The target is a bacterial Bro-N domain-containing protein: MNTEQALVAFEDYKIRRFYDARDETWYFSVIDIVAALTDSVNPRDYWFKMKIRVKTEAGLELSTICRQLKMKSPDGKMRATDCSDVKGLLRIIQSIPSPKALSYAAWRSEEVDLPLRTT

The starting design is a 91-residue helical minibinder: MSIKEELEEALQKLAKRLDPDTAEAIRKAFPSIINGTADNIDDISKKLKKQFFLLKLLIYTSSDGDDDDYEDELKYFRKLLKRFLEEKEEE

The site combines target strands bearing V8, F10, R17, W26 and F28 with helices bearing A36, L37, V86, L89, L90, I93, Y104 and W107. This largely nonpolar surface also has acidic loop residues, E11, E110 and D113. Every structure and outcome here is computed, so anything said about binding is a prediction with no measurement behind it.

Each mutant carries swaps in the binder and is compared with the current lead, the best design so far.

Q: What happens with I33→Y in helix 2 and L48→N in helix 3?

A: The mutant is inferior by the score. Neither original residue has a steady target contact, yet the mutant cannot be placed reliably. The contacts don't explain the loss.

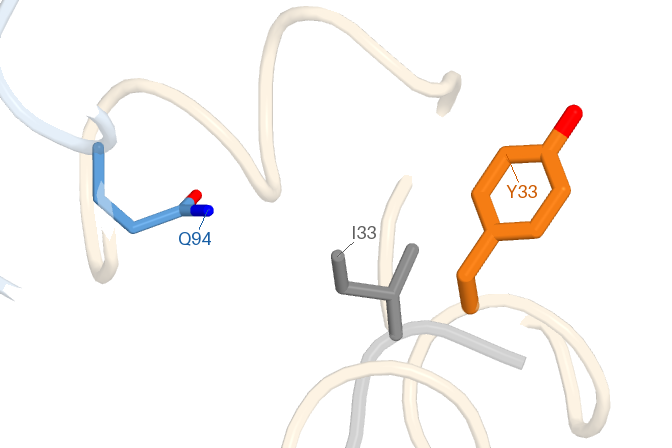
I33→Y is overlaid on the earlier pose near target Q94, with the old side chain gray, the new one orange and the target blue. Only one of the repeated predictions is pictured each time, with dashes for its possible hydrogen bonds; the text follows the consensus of the predictions, so the two can differ.

Q: How about K47→Y and K56→N, both in helix 3?

A: By the score, this pair is inferior. Binder K47 only grazes target Q94, but K56 rests on target F10 and forms salt bridges with E11 and D113. Neutral asparagine cannot replace that charge pairing, which may be why no dependable pose emerges.

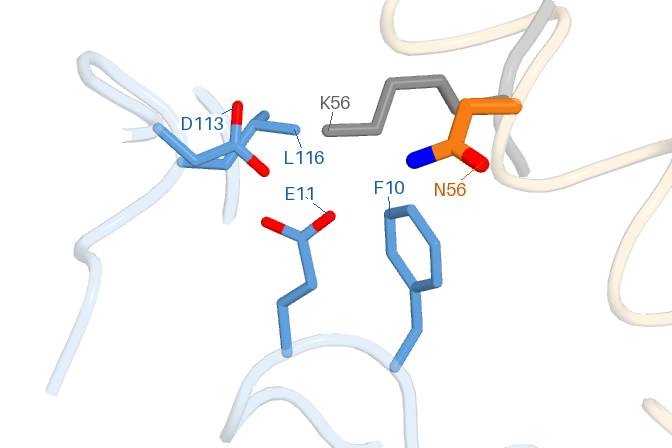
K56→N is overlaid on the earlier pose beside target F10, E11 and D113.

Q: What do L85→Y and E86→I do in helix 4?

A: They give an inferior score. Binder L85 lies against target Y104 and W107, while E86 brushes target Y104 and R108. The mutant's placement is uncertain. Tyrosine might crowd the aromatic pair, but either swap could be responsible.

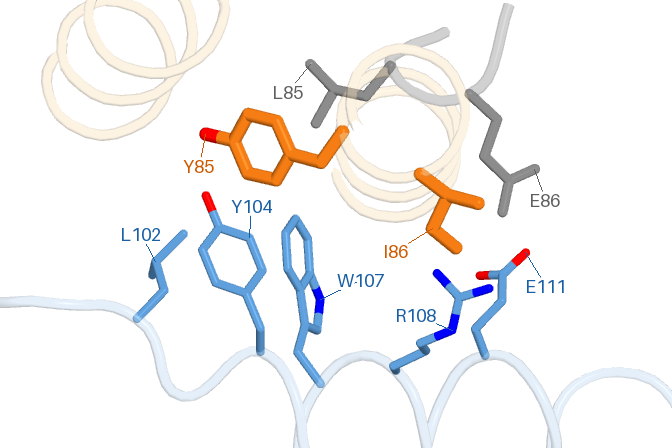
L85→Y and E86→I appear with target Y104, W107 and R108.

Q: What comes of L57→P in helix 3 with E89→K in helix 4?

A: The result is inferior by the score, with no trustworthy pose. Binder L57 sits on target F10 and I15, and E89 hydrogen-bonds to target Y104 and pairs with R108. Both swaps are suspects, since proline disrupts helices and lysine reverses the charge.

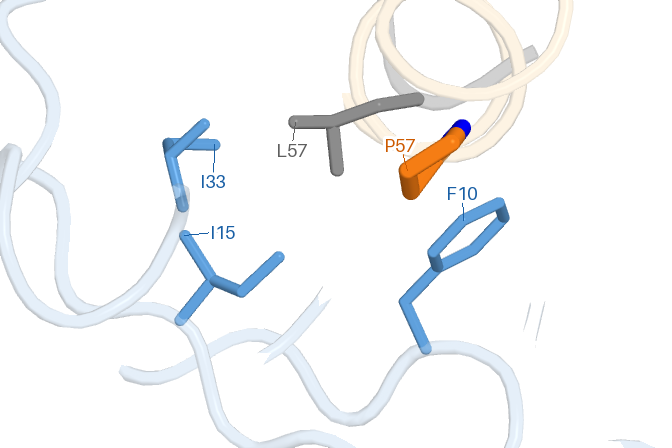
L57→P is overlaid on the earlier pose near target F10, I15 and I33.

Q: How does I26→F in helix 2 fare with R78→K in helix 4?

A: This mutant is superior by the score and becomes the current lead. Where I26 hardly reached target L90, F26 presses against both V86 and L90. Binder K78 keeps arginine's contact with target W107 and its salt bridges to E110 and D113. Elsewhere, binder Q51 gains target L90, and binder K82 gains target W107. Fuller nonpolar coverage may explain the gain, though neither swap is tested alone.

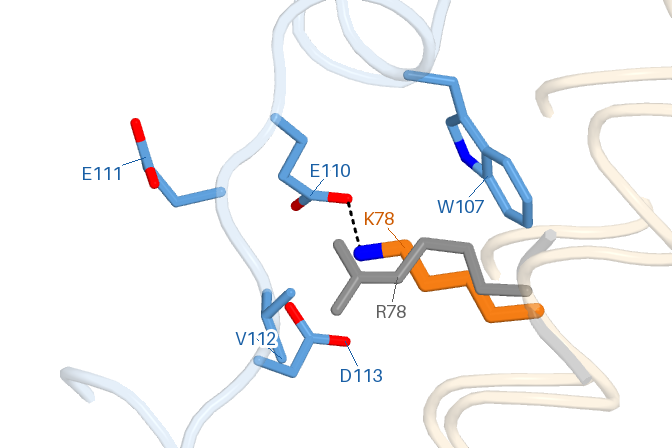
R78→K is shown with target W107, E110 and D113.

Q: What about L58→A alone, in helix 3?

A: It is far superior by the score and is carried forward. Leucine touched target F28 and V86, whereas alanine keeps only V86. Meanwhile, binder K56 gains packing against target E11, and binder T61 against target W26. The smaller side chain plausibly lets the helix settle more comfortably, so giving up a contact can pay.

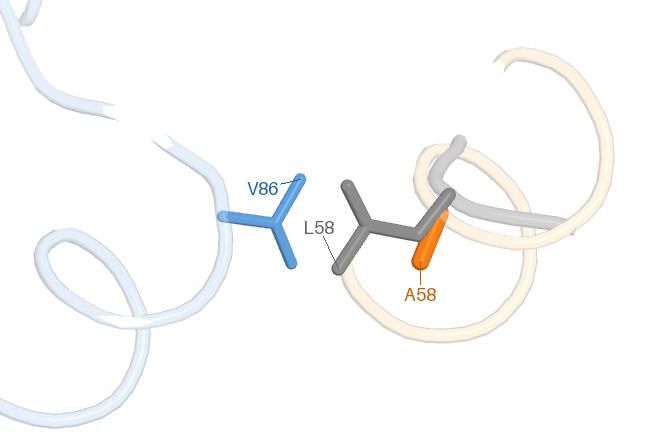
L58→A is shown in the new pose beside target V86.

Q: What follows from D39→Y in a loop and L57→E in helix 3?

A: The score rates this mutant far inferior. Binder D39 has no lasting target contact, but L57 now lies against target F10 and F28. Burying a carboxylate between those rings is probably costly, although there is no reliable mutant pose to inspect.

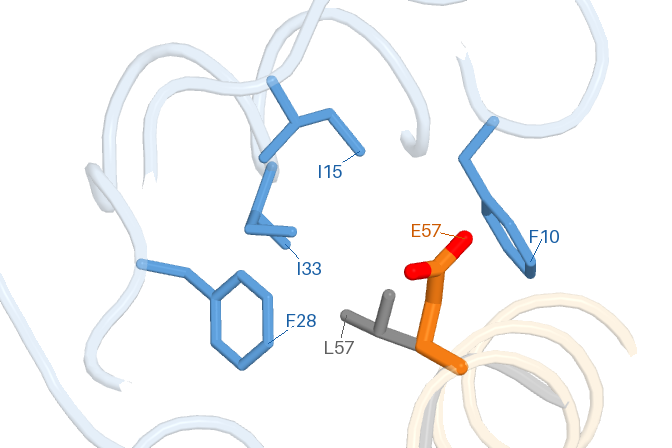
L57→E is overlaid on the earlier pose near target F10 and F28.

Q: And G65→P in a loop with E71→I in helix 4?

A: The pair is inferior by the score. Neither position had a steady partner before. Now P65 skims target R117, I71 meets target L114, and other contacts appear, including a hydrogen bond from binder S45 to target W107. These additions don't explain the decline, though proline may strain a loop that suited glycine.

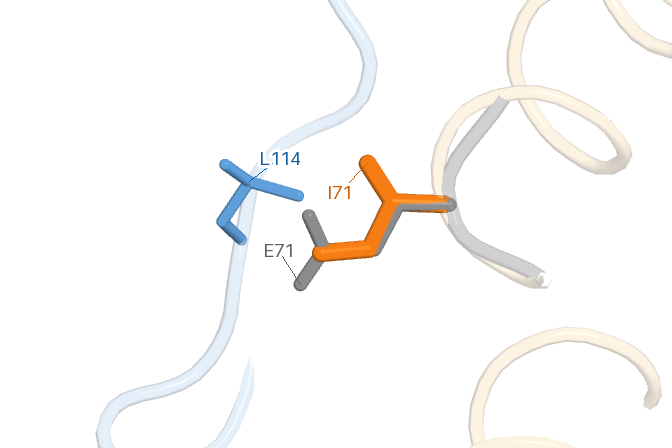
E71→I is shown in the new pose beside target L114.

Q: Where does F52→R in helix 3 leave the design?

A: About level by the score, so the current lead stays. Binder F52 touched target W107 in the starting design, but it has no steady contact in the current lead, and arginine makes none either.

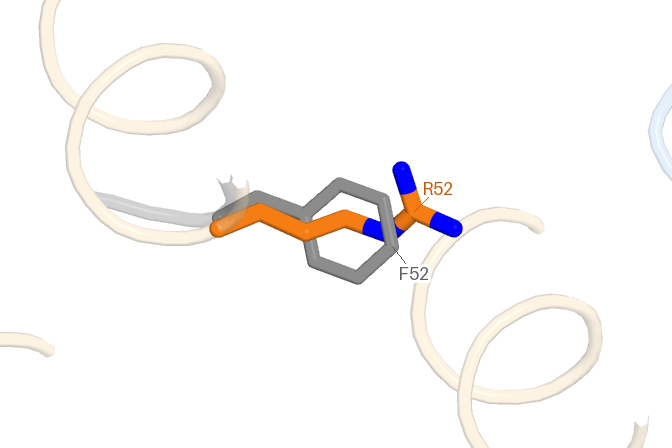
F52→R is shown with no target residue close enough to draw.

Q: What does I41→P do in helix 3?

A: The score is essentially unchanged, and the swap is not kept. At this stage, neither side chain holds a target contact. Position 41 is near the start of its helix, where proline is often easier to accommodate.

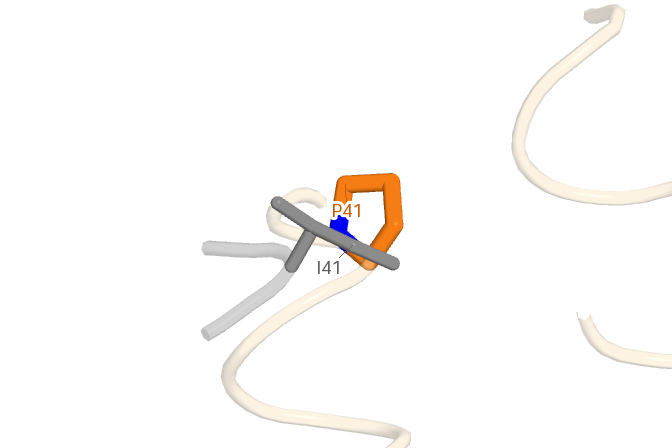
I41→P appears without any target residue in drawing range.

Q: How do L57→D in helix 3 and K82→M in helix 4 turn out?

A: Far inferior by the score, and without a credible pose. Binder K82 has no steady partner in the current lead, while L57 covers target F10 and F28. Every mutant replacing L57 has lost ground, suggesting a need for a nonpolar, helix-friendly residue, though each carries a second swap.

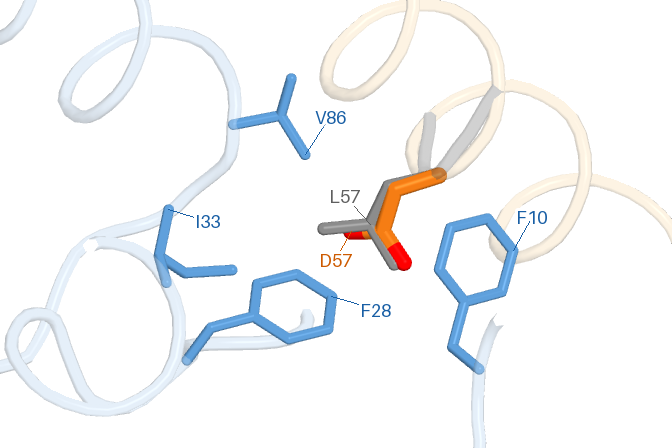
L57→D is overlaid on the earlier pose near target F10 and F28.

Q: What is the effect of F53→H in helix 3 with E90→K in helix 4?

A: This mutant scores as far inferior. Binder F53 nestles among target F10, I15, A36 and L37, whereas binder E90 makes no persistent contact. The new pose is unresolved, but the smaller, more polar histidine is likely a poor match for that greasy patch.

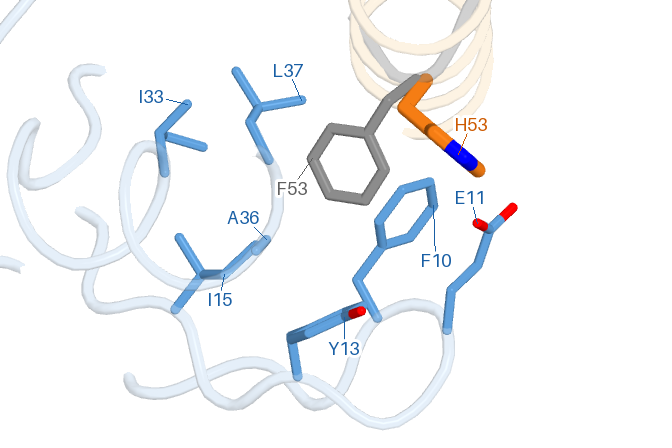
F53→H is overlaid on the earlier pose among target F10, I15, A36 and L37.

Q: What about L54→V in helix 3 with K82→I in helix 4?

A: The combination is superior by the score and takes over as the current lead. V54 retains leucine's contacts with target L89, L90 and I93, and I82 adds packing on target W107 and R108. The pose shifts, and binder F52 regains target W107. Better coverage of that tryptophan may help, but the two swaps cannot be separated.

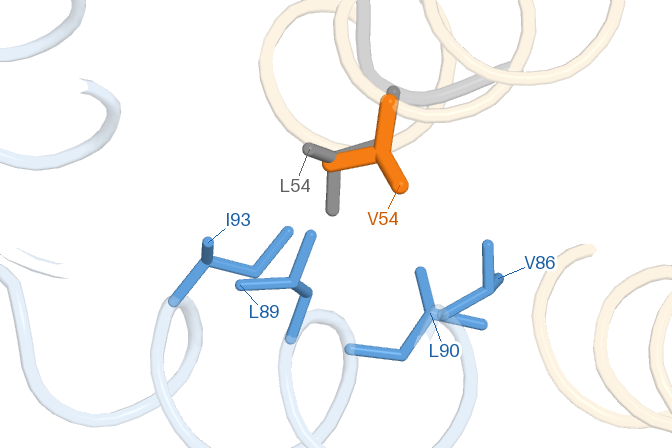
L54→V is shown in the new pose with target L89, L90 and I93.

Q: How does F26→L in helix 2 work out with A58→L in helix 3?

A: By the score it is far inferior, and its placement is unreliable. Binder F26 covers target V86 and L90, while A58 only just reaches V86. Restoring leucine at 58 undoes an earlier large gain and may bring back crowding. Losing the ring at 26 could add to the cost.

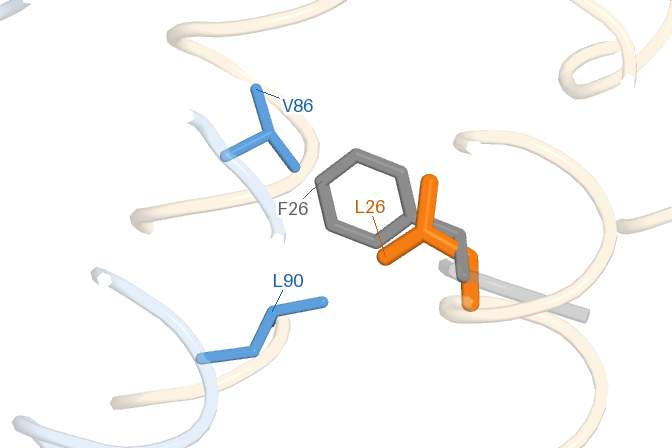
F26→L appears beside target V86 and L90.

Q: What happens with E86→A in helix 4?

A: It roughly ties by the score and is left behind. Glutamate grazes target Y104 and R108, and alanine grazes only Y104. Binder F52 also loses target W107, suggesting that this contact is dispensable.

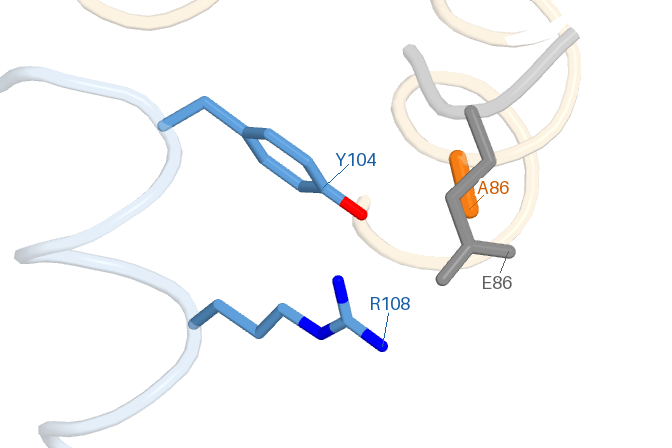
E86→A is shown with target Y104 and R108.

Q: What do K46→S in helix 3 and Y76→M in helix 4 bring?

A: A design that is superior by the score, and both swaps are kept. Position 46 moves its contact from target A101 to S98, while position 76 has no steady contact before or after. Binder D43 gains a hydrogen bond to target S98, and binder K50 gains packing on target I96. Serine may let this target loop fit more closely, though M76 could contribute indirectly.

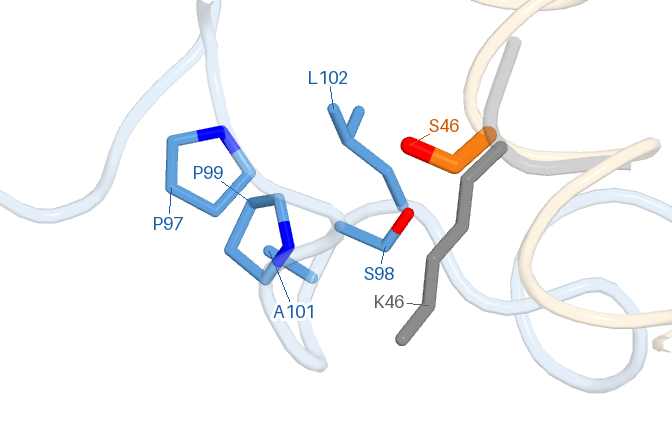
K46→S appears beside target P97, S98, P99, A101 and L102.

Q: How do T61→I in helix 3 and L81→F in helix 4 compare?

A: They are far inferior by the score. I61 still touches target R17, W26 and F28 but loses threonine's hydrogen bond to R17. F81, like leucine, rests on target W107. The missing hydroxyl is a plausible cause, although the bulkier ring at 81 may also matter.

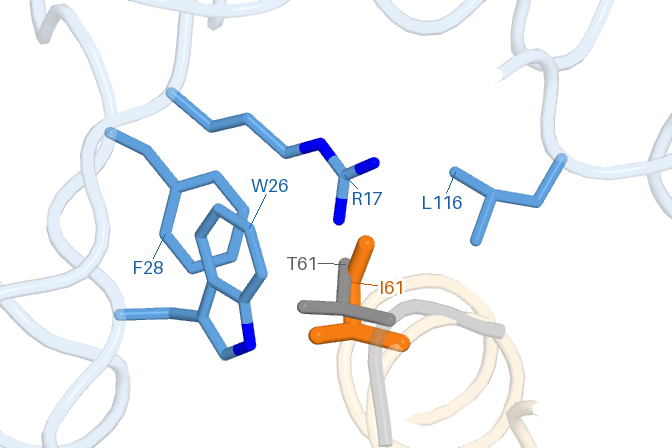
T61→I is shown with target R17, W26 and F28.

The best design carries I26→F, K46→S, L54→V, L58→A, Y76→M, R78→K and K82→I. It is far superior to the start by the score, and its interface is predicted with confidence.

Its sequence is: MSIKEELEEALQKLAKRLDPDTAEAFRKAFPSIINGTADNIDDISSKLKKQFFVLKLAIYTSSDGDDDDYEDELKMFKKLLIRFLEEKEEE

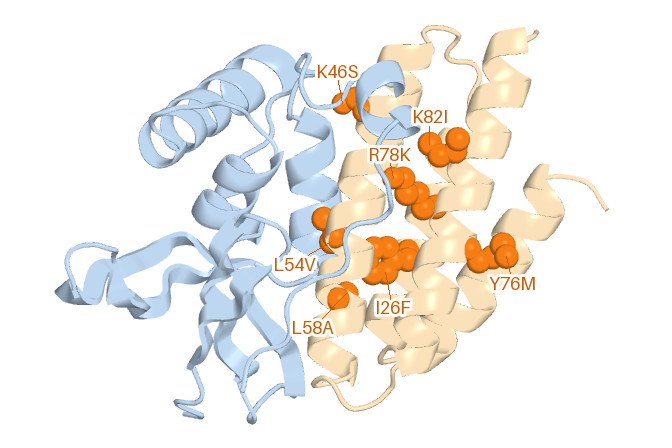
The final complex shows the target in pale blue and the binder in pale orange, with side chains that differ from the start as orange spheres.

The predictions favor a binder whose helix 3 lays nonpolar side chains across the site: F53 on target F10, A36 and L37, V54 on target L89, L90 and I93, and L57 on target F10 and F28. Position 58 does better small, the one gain traced to a single swap. On the flanks, an aromatic binder F26 covers target V86 and L90, while binder K78, L81, I82 and L85 gather around target W107.

The favored polar contacts are specific. Binder K56 pairs with target E11, binder T61 hydrogen-bonds to target R17, and binder K50 reaches the target backbone at I93 and I96. Binder D43 and a small S46 meet target S98.

With the caution that most swaps come in pairs, the predictions argue against acids or proline at binder position 57, histidine at 53, bulk at 58, and losing the charge at 56 or the hydroxyl at 61.